Q: The target is a plasmid stabilization protein from Verrucomicrobiota: MKGIIWTAGAGRELQEIYEQLEEAHENSGAGLIEEVQRTLELLSAQPHMGSYFEKPTRKLLIAHRYGLIYSPETRGVVVLSFVDLRRDLQPLRKRIRDWFSR

The starting binder is a nanobody: QVQLQESGGGLVQPGGSLRLSCAASGFTISDHDMSWVRQAPGEGREWVSVITARGGSTYYVDSVKGRFTIARDNVKNTLYLLMDSLKSDDTAVYYCAKSYKLGNNVVPRYWGQGTQVTVSS

The predicted pose of the binder on its target:
Amino acid sequence: MKGIIWTAGAGRELQEIYEQLEEAHENSGAGLIEEVQRTLELLSAQPHMGSYFEKPTRKLLIAHRYGLIYSPETRGVVVLSFVDLRRDLQPLRKRIRDWFSR
Amino acid sequence: QVQLQESGGGLVQPGGSLRLSCAASGFTISDHDMSWVRQAPGEGREWVSVITARGGSTYYVDSVKGRFTIARDNVKNTLYLLMDSLKSDDTAVYYCAKSYKLGNNVVPRYWGQGTQVTVSS
């Protein structure tokens, strides 16, 4: 999949969730990663398919529970966060707003 | 019953070479992204190289580009890491992993027991 760039923070977030799922139930983490992979292939072809999260960032739902938070940019799709949507997202929204307010 | 068995590590002087092997059983390595991951003393794990499923595209962390080569032998179901121009910074335990390459992000799924590489003068 071409043009997908993970920030170090987003990469760590995905790895942590993957490990938690594998610890709790064998192969549930593998299922998550396979869905992420398929979603990234679609996203590579259609960078604007996600709904807005905090402009210009967008969100795609993964496994009915997680959000892939990304920004479509000329260098590619930048994955900014991978988060459990059941958590309070206001701190993440504020960090994104601050980052893009320049 | 998936198993990965690394071998070929050892003690080598700076500028030396090693060939690591990873024998896989319980799955076909060409169906998956496969990676080498290393862990230096007191450090976290770092992916070193990835070969992708089927097409066999290869990727390397910048610190090893031009020095290391990842390869696989589909008949023997074995992954290799050919390491040239070794430096002391390459000292680590090297693990073979079944992986997913997601752009610049690599998520390892299985670990073998690892093989120790030590580069010292």

Where do they meet?

A: Mostly at the binder's CDR3 loop. Numbering sequentially along each chain, binder L102 lies against target W6, I33, Q37 and L40, with Y100 also on I33. Binder N104 and N105 meet the target strand around W6, while V107 and R109 rest on the helix residue Y18. Framework R45 forms a salt bridge with target E19. All structures and outcomes here are computed predictions, plausible but untested by experiment.

Q: Suppose someone swaps in Y100F/L102D/Y110S. Is that an upgrade for binding?

A: No, a large predicted downgrade, with no reliable placement on the target. In the reference, meaning the best design so far, binder Y100 touches target I33 and Y110 has no steady contact. L102D puts a charge where leucine meets a largely hydrophobic patch, making it a likely culprit, though the swaps are not separated.

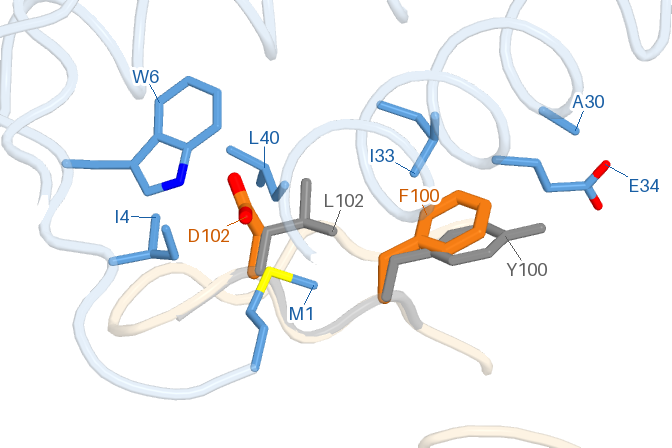
L102D and Y100F overlaid on the reference pose near target W6, I33 and L40, with old side chains gray, new ones orange and target residues blue. The close-ups each come from a single predicted structure, whose polar contacts are dashed; only those that persist from model to model count as bonds in the text.

Q: Is the D33F variant predicted to be the better binder?

A: No, predicted worse. Binder D33, in CDR1, makes no steady target contact, and with phenylalanine the pose becomes uncertain. A large ring may disturb the neighboring loops, but the contacts do not explain the result.

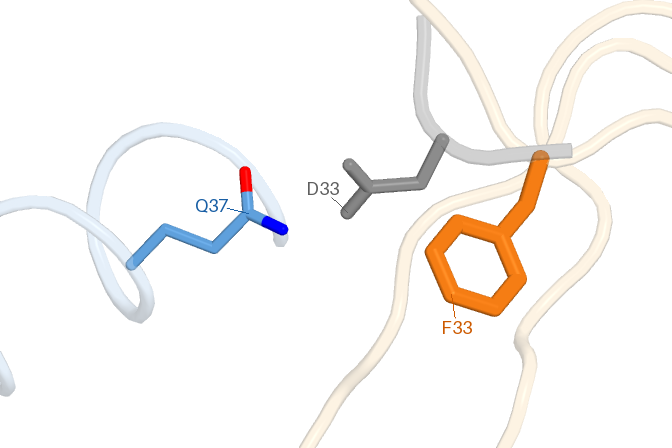
D33F with target Q37.

Q: Does D33E/Y100L/G103N still hold onto the target as well as before?

A: No, it is expected to hold far less well, and it finds no clear pose. It lengthens the CDR1 acid, removes the ring lying on target I33, and adds a side chain where binder G103 just brushes target M1 and I4. Any of these could contribute.

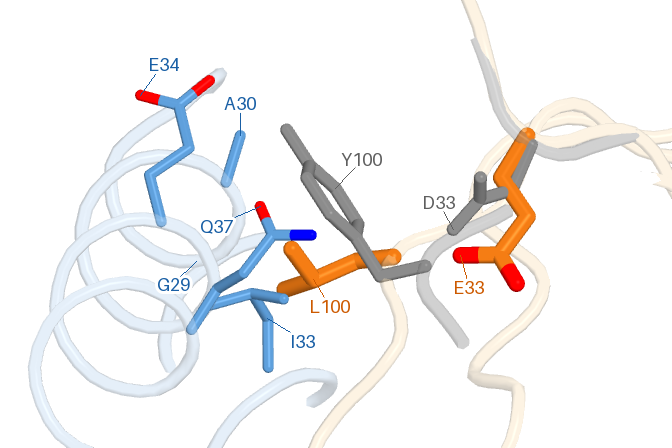
Y100L and D33E overlaid on the reference pose, with target A30, I33 and Q37.

Q: If we make Y100M/N104L/V106S, do we lose affinity?

A: Yes, predicted affinity falls sharply, and the placement is unreliable. Binder N104 normally rests on target I5 and W6 and hydrogen-bonds to the W6 backbone, a bond leucine's side chain cannot make. Losing the Y100 ring may also matter, while binder V106 has no steady contact to lose.

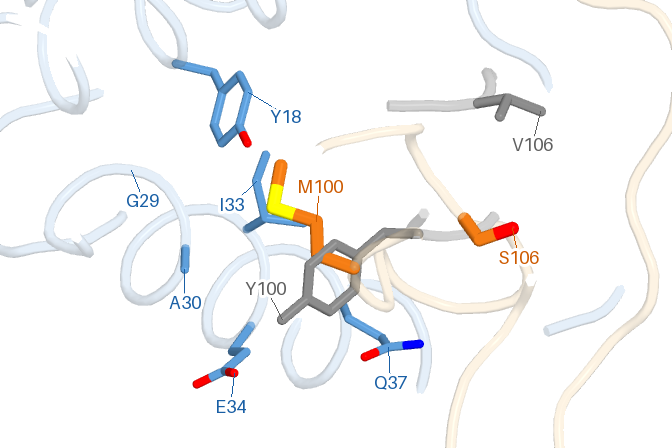
Y100M and V106S overlaid on the reference pose, with target Y18, A30 and I33.

Q: Would K101Q strengthen how the binder grips the target?

A: No, it weakens the modelled grip. Binder K101 only grazes target M1 and Q37. Glutamine stays polar but drops the positive charge, and with no dependable pose for this variant, the cause remains unclear.

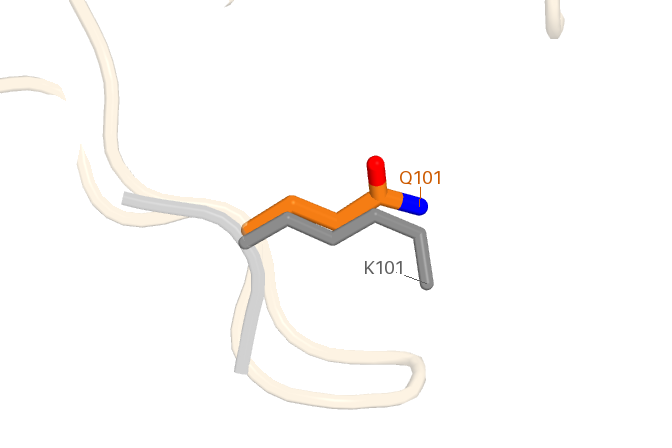
K101Q, with no target residue near enough to draw.

Q: Suppose G103Y goes in. Is that an upgrade?

A: No, a predicted downgrade, with an uncertain pose. Binder G103 hardly touches the target, but it links L102 and N104, which both hydrogen-bond to target W6. Glycine allows backbone angles that other residues resist, and the loop may need them here.

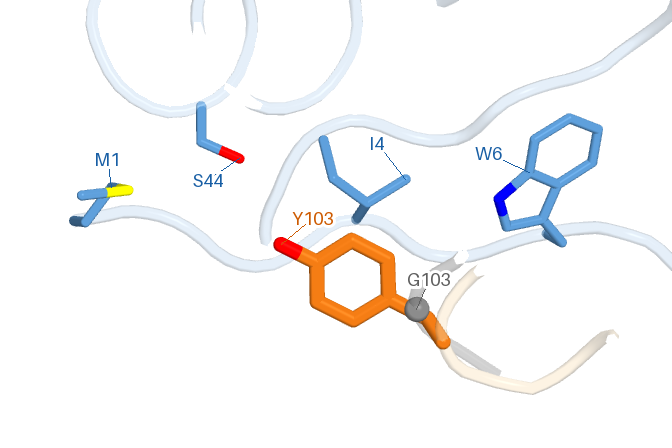
G103Y with target M1, I4, W6 and S44.

Q: Is G103F predicted to be the better binder?

A: No, predicted far worse. Phenylalanine lacks tyrosine's hydroxyl and also leaves the binder without a settled position, so that polar group is unlikely to be the trouble beside target M1 and I4.

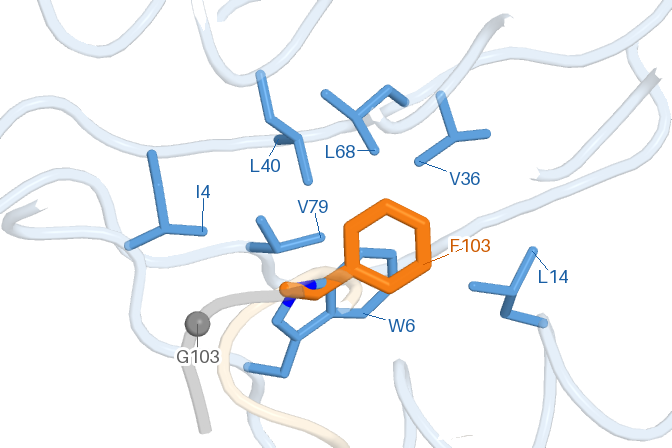
G103F overlaid on the reference pose, with target I4, W6, V36 and L40.

Q: Does L102N hold on as well as the reference?

A: No, its predicted hold is far weaker, and no trustworthy pose emerges. Binder L102 hydrogen-bonds to target W6 through its backbone and fits its side chain among W6, I33, Q37 and L40. Asparagine is similar in size but polar, so this single swap suggests that the patch needs a hydrophobic partner.

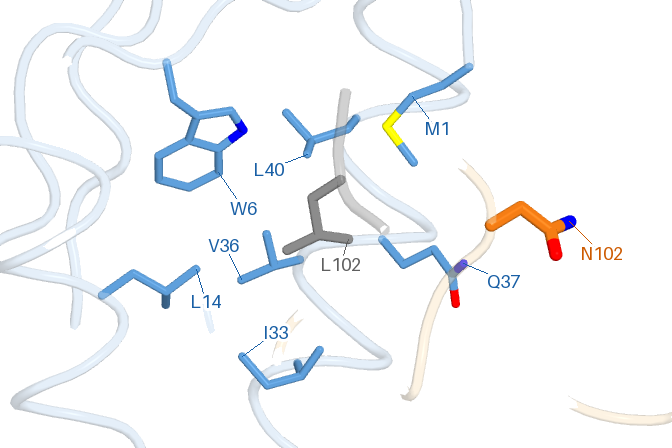
L102N overlaid on the reference pose, with target W6, I33, Q37 and L40.

Q: If we make G103I/N104L/N105M, do we lose affinity?

A: Yes, computed affinity falls, and the binding position is uncertain. The binder loses its flexible glycine and both asparagines that lie on target W6. Hydrophobic replacements may suit the strand's polar backbone poorly, though no single swap can be blamed.

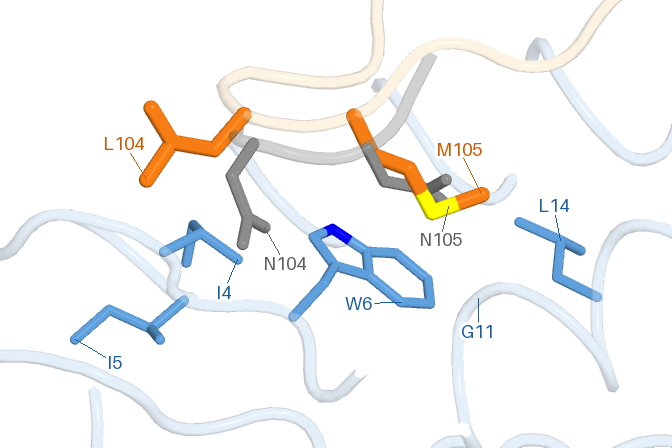
N105M and N104L with target I4, I5, W6, G11 and L14.

Q: Would G103W strengthen the grip?

A: No, it greatly weakens the predicted grip. The largest side chain replaces a glycine that skims target M1 and I4, and the binder cannot be placed with confidence. This again suggests a need for smallness or backbone freedom.

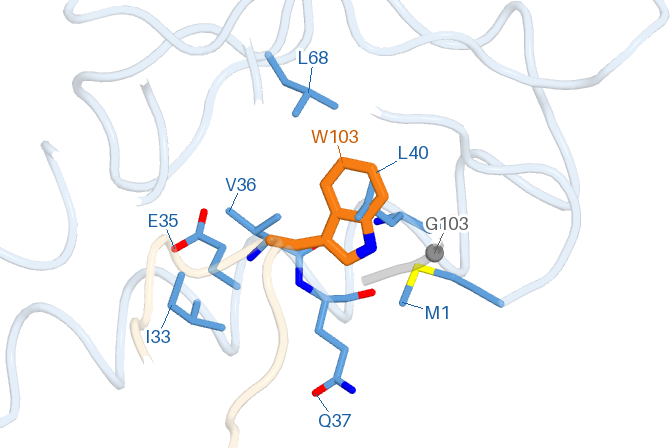
G103W overlaid on the reference pose, with target M1, I33, V36 and L40.

Q: Suppose someone swaps in K101Y. Is that an upgrade?

A: Yes, a predicted upgrade, and it becomes the reference. Where lysine only grazes the target, binder Y101 hydrogen-bonds through its backbone to target Q37. Binder D33 also bonds to Q37 and L102 reaches target V36, although R109 leaves target Y18. Since the new bond at 101 uses the backbone, the ring may help indirectly, by shifting the loop.

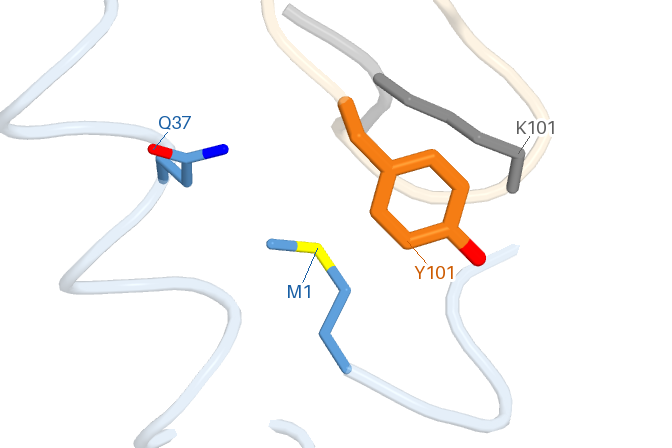
K101Y with target M1 and Q37.

Q: With P108F added, is it predicted to be the better binder?

A: Yes, predicted better, so K101Y/P108F is now the reference. Binder P108 scarcely meets target Y18, whereas F108 lies against the target's helical Q15 and makes a backbone hydrogen bond to it. Replacing proline frees a backbone NH and supplies a broad ring, and both may help.

Binder Y100 also gains target Y18, V107 gains target L14, and the salt bridge from R45 to target E19 is back. The cost is the bonds from D33 and Y101 to target Q37, and the packing of L102 against target W6.

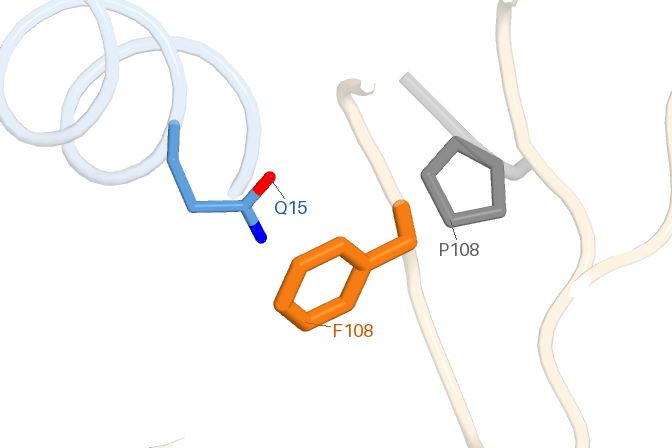
P108F with target Q15.

Q: Does R109Q still hold onto the target as well?

A: No, it is predicted to hold far less well. In this reference, binder R109 lies along target Y18 and E22 and forms salt bridges with E22 and E26. Glutamine keeps only the Y18 contact. Binder N104 picks up target I5, but the lost charge pairing probably outweighs that.

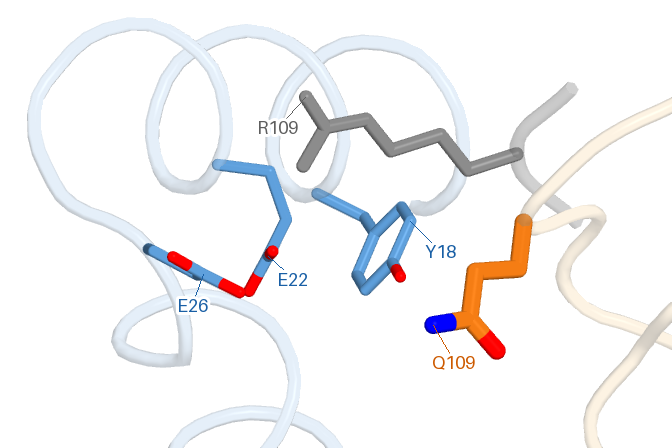
R109Q with target Y18, E22 and E26.

Q: If we make N104T, do we lose affinity?

A: Yes, modelled affinity falls steeply. Threonine keeps the hydrogen bond to the target W6 backbone, trades packing on W6 for I5, and adds a bond between its own backbone and that of I4. Binder L102 gains target W6 and L40, and R109 bonds to target N27.

However, binder Y100 leaves target Y18 and A30, and R45 loses its salt bridge. The branched threonine may draw the loop toward the strand at the expense of contacts elsewhere.

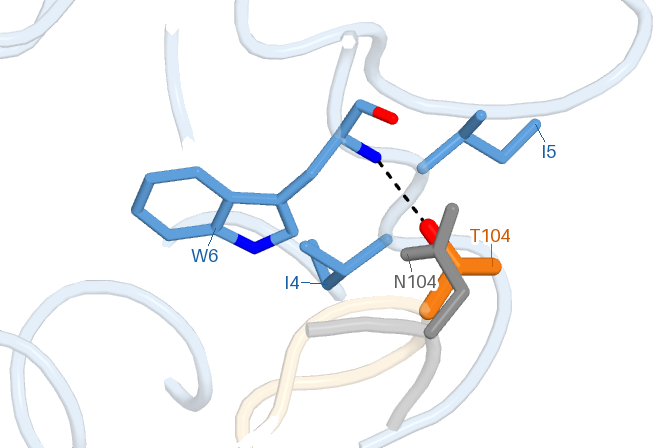
N104T with target I4, I5 and W6.

Q: Would G103S strengthen the grip?

A: No, the expected grip weakens. Binder G103 has no steady contact here, while serine touches target I4 and hydrogen-bonds to its backbone. Binder L102 and N104 gain target W6 and I5 respectively, but F108 stops packing against target Q15. Even a small side chain may reshape the loop unfavorably, despite making new contacts.

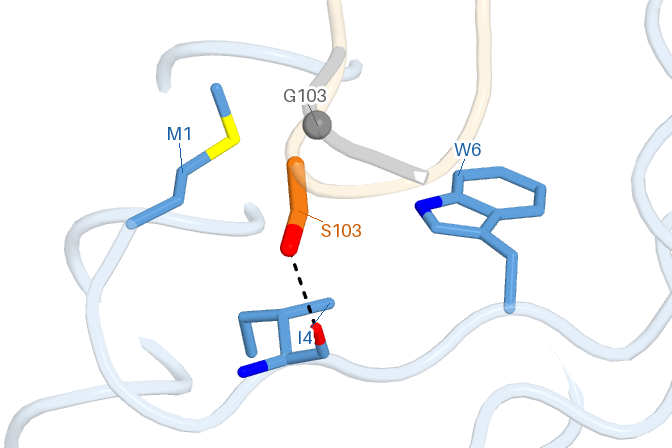
G103S with target M1, I4 and W6.

Q: Suppose F108Q goes in. Is that an upgrade?

A: No, a large predicted downgrade. Glutamine keeps the backbone bond to target Q15 but loses the packing against it. Binder R45 loses its bridge to target E19 and R109 its packing on target E22, while L102 gains target W6. The backbone bond alone seems insufficient, which points to a role for the ring.

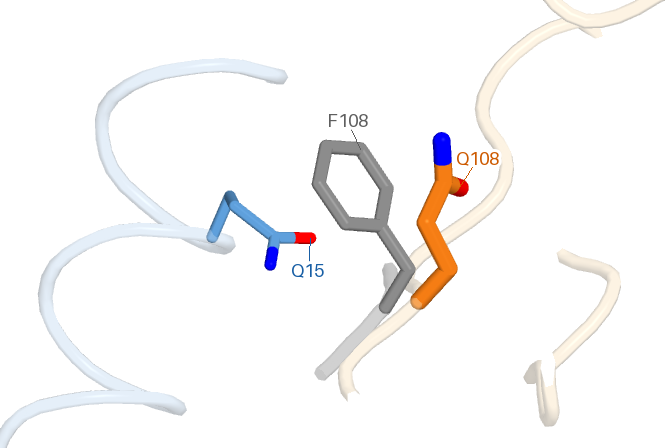
F108Q with target Q15.

Q: Is R54G/S99A/Y101K predicted to be the better binder?

A: Yes, predicted better, and it becomes the reference. Binder positions 54, in CDR2, and 99, in CDR3, have no steady target contact before or after. Y101 by now only brushes target Q37, and the restored lysine brushes target M1. Binder L102 gains packing against target M1 and I33. The loop may be settling differently, but no one swap can take the credit.

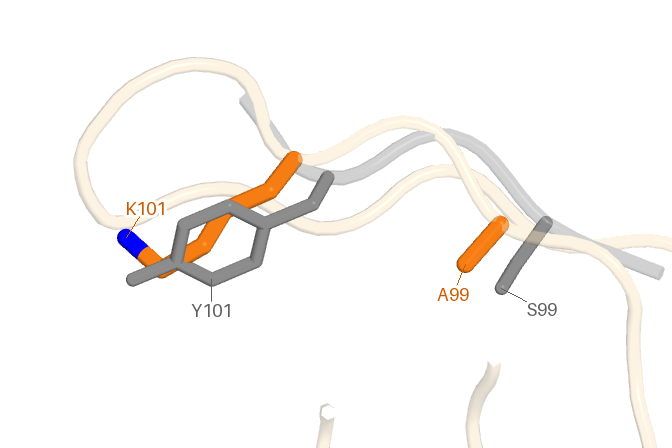
Y101K and S99A, with no target residue near enough to draw.

Q: Which design comes out best overall?

A: That one, which is predicted to bind far better than the start and has a confidently modelled interface. With lysine back at 101, it carries R54G/S99A/P108F: QVQLQESGGGLVQPGGSLRLSCAASGFTISDHDMSWVRQAPGEGREWVSVITAGGGSTYYVDSVKGRFTIARDNVKNTLYLLMDSLKSDDTAVYYCAKAYKLGNNVVFRYWGQGTQVTVSS

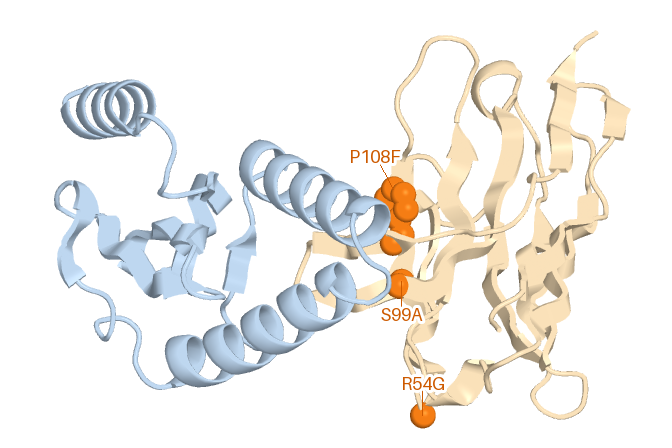
The final complex, with the target pale blue, the binder pale orange and side chains that differ from the start as orange spheres.

Q: So what does this target want from a binder?

A: The predictions favor a CDR3 that spans the target's strand and helices. Hydrophobic binder residues supply much of the packing: L102 on target M1, I33 and Q37, Y100 on target Y18, A30 and I33, and V107 on target L14, Y18 and I33. They also favor asparagine at binder 104 bonding to the target W6 backbone, with N105 alongside, and an aromatic ring at 108 against target Q15. Positive charge suits the acidic side, where binder R109 pairs with target E22 and R45 with target E19.

They disfavor a polar residue at binder 102, threonine at 104, glutamine at 108 or 109, and every replacement tried for G103. Extra contacts with the strand bring no predicted gain when contacts around target Q15, Y18 and E19 are given up for them.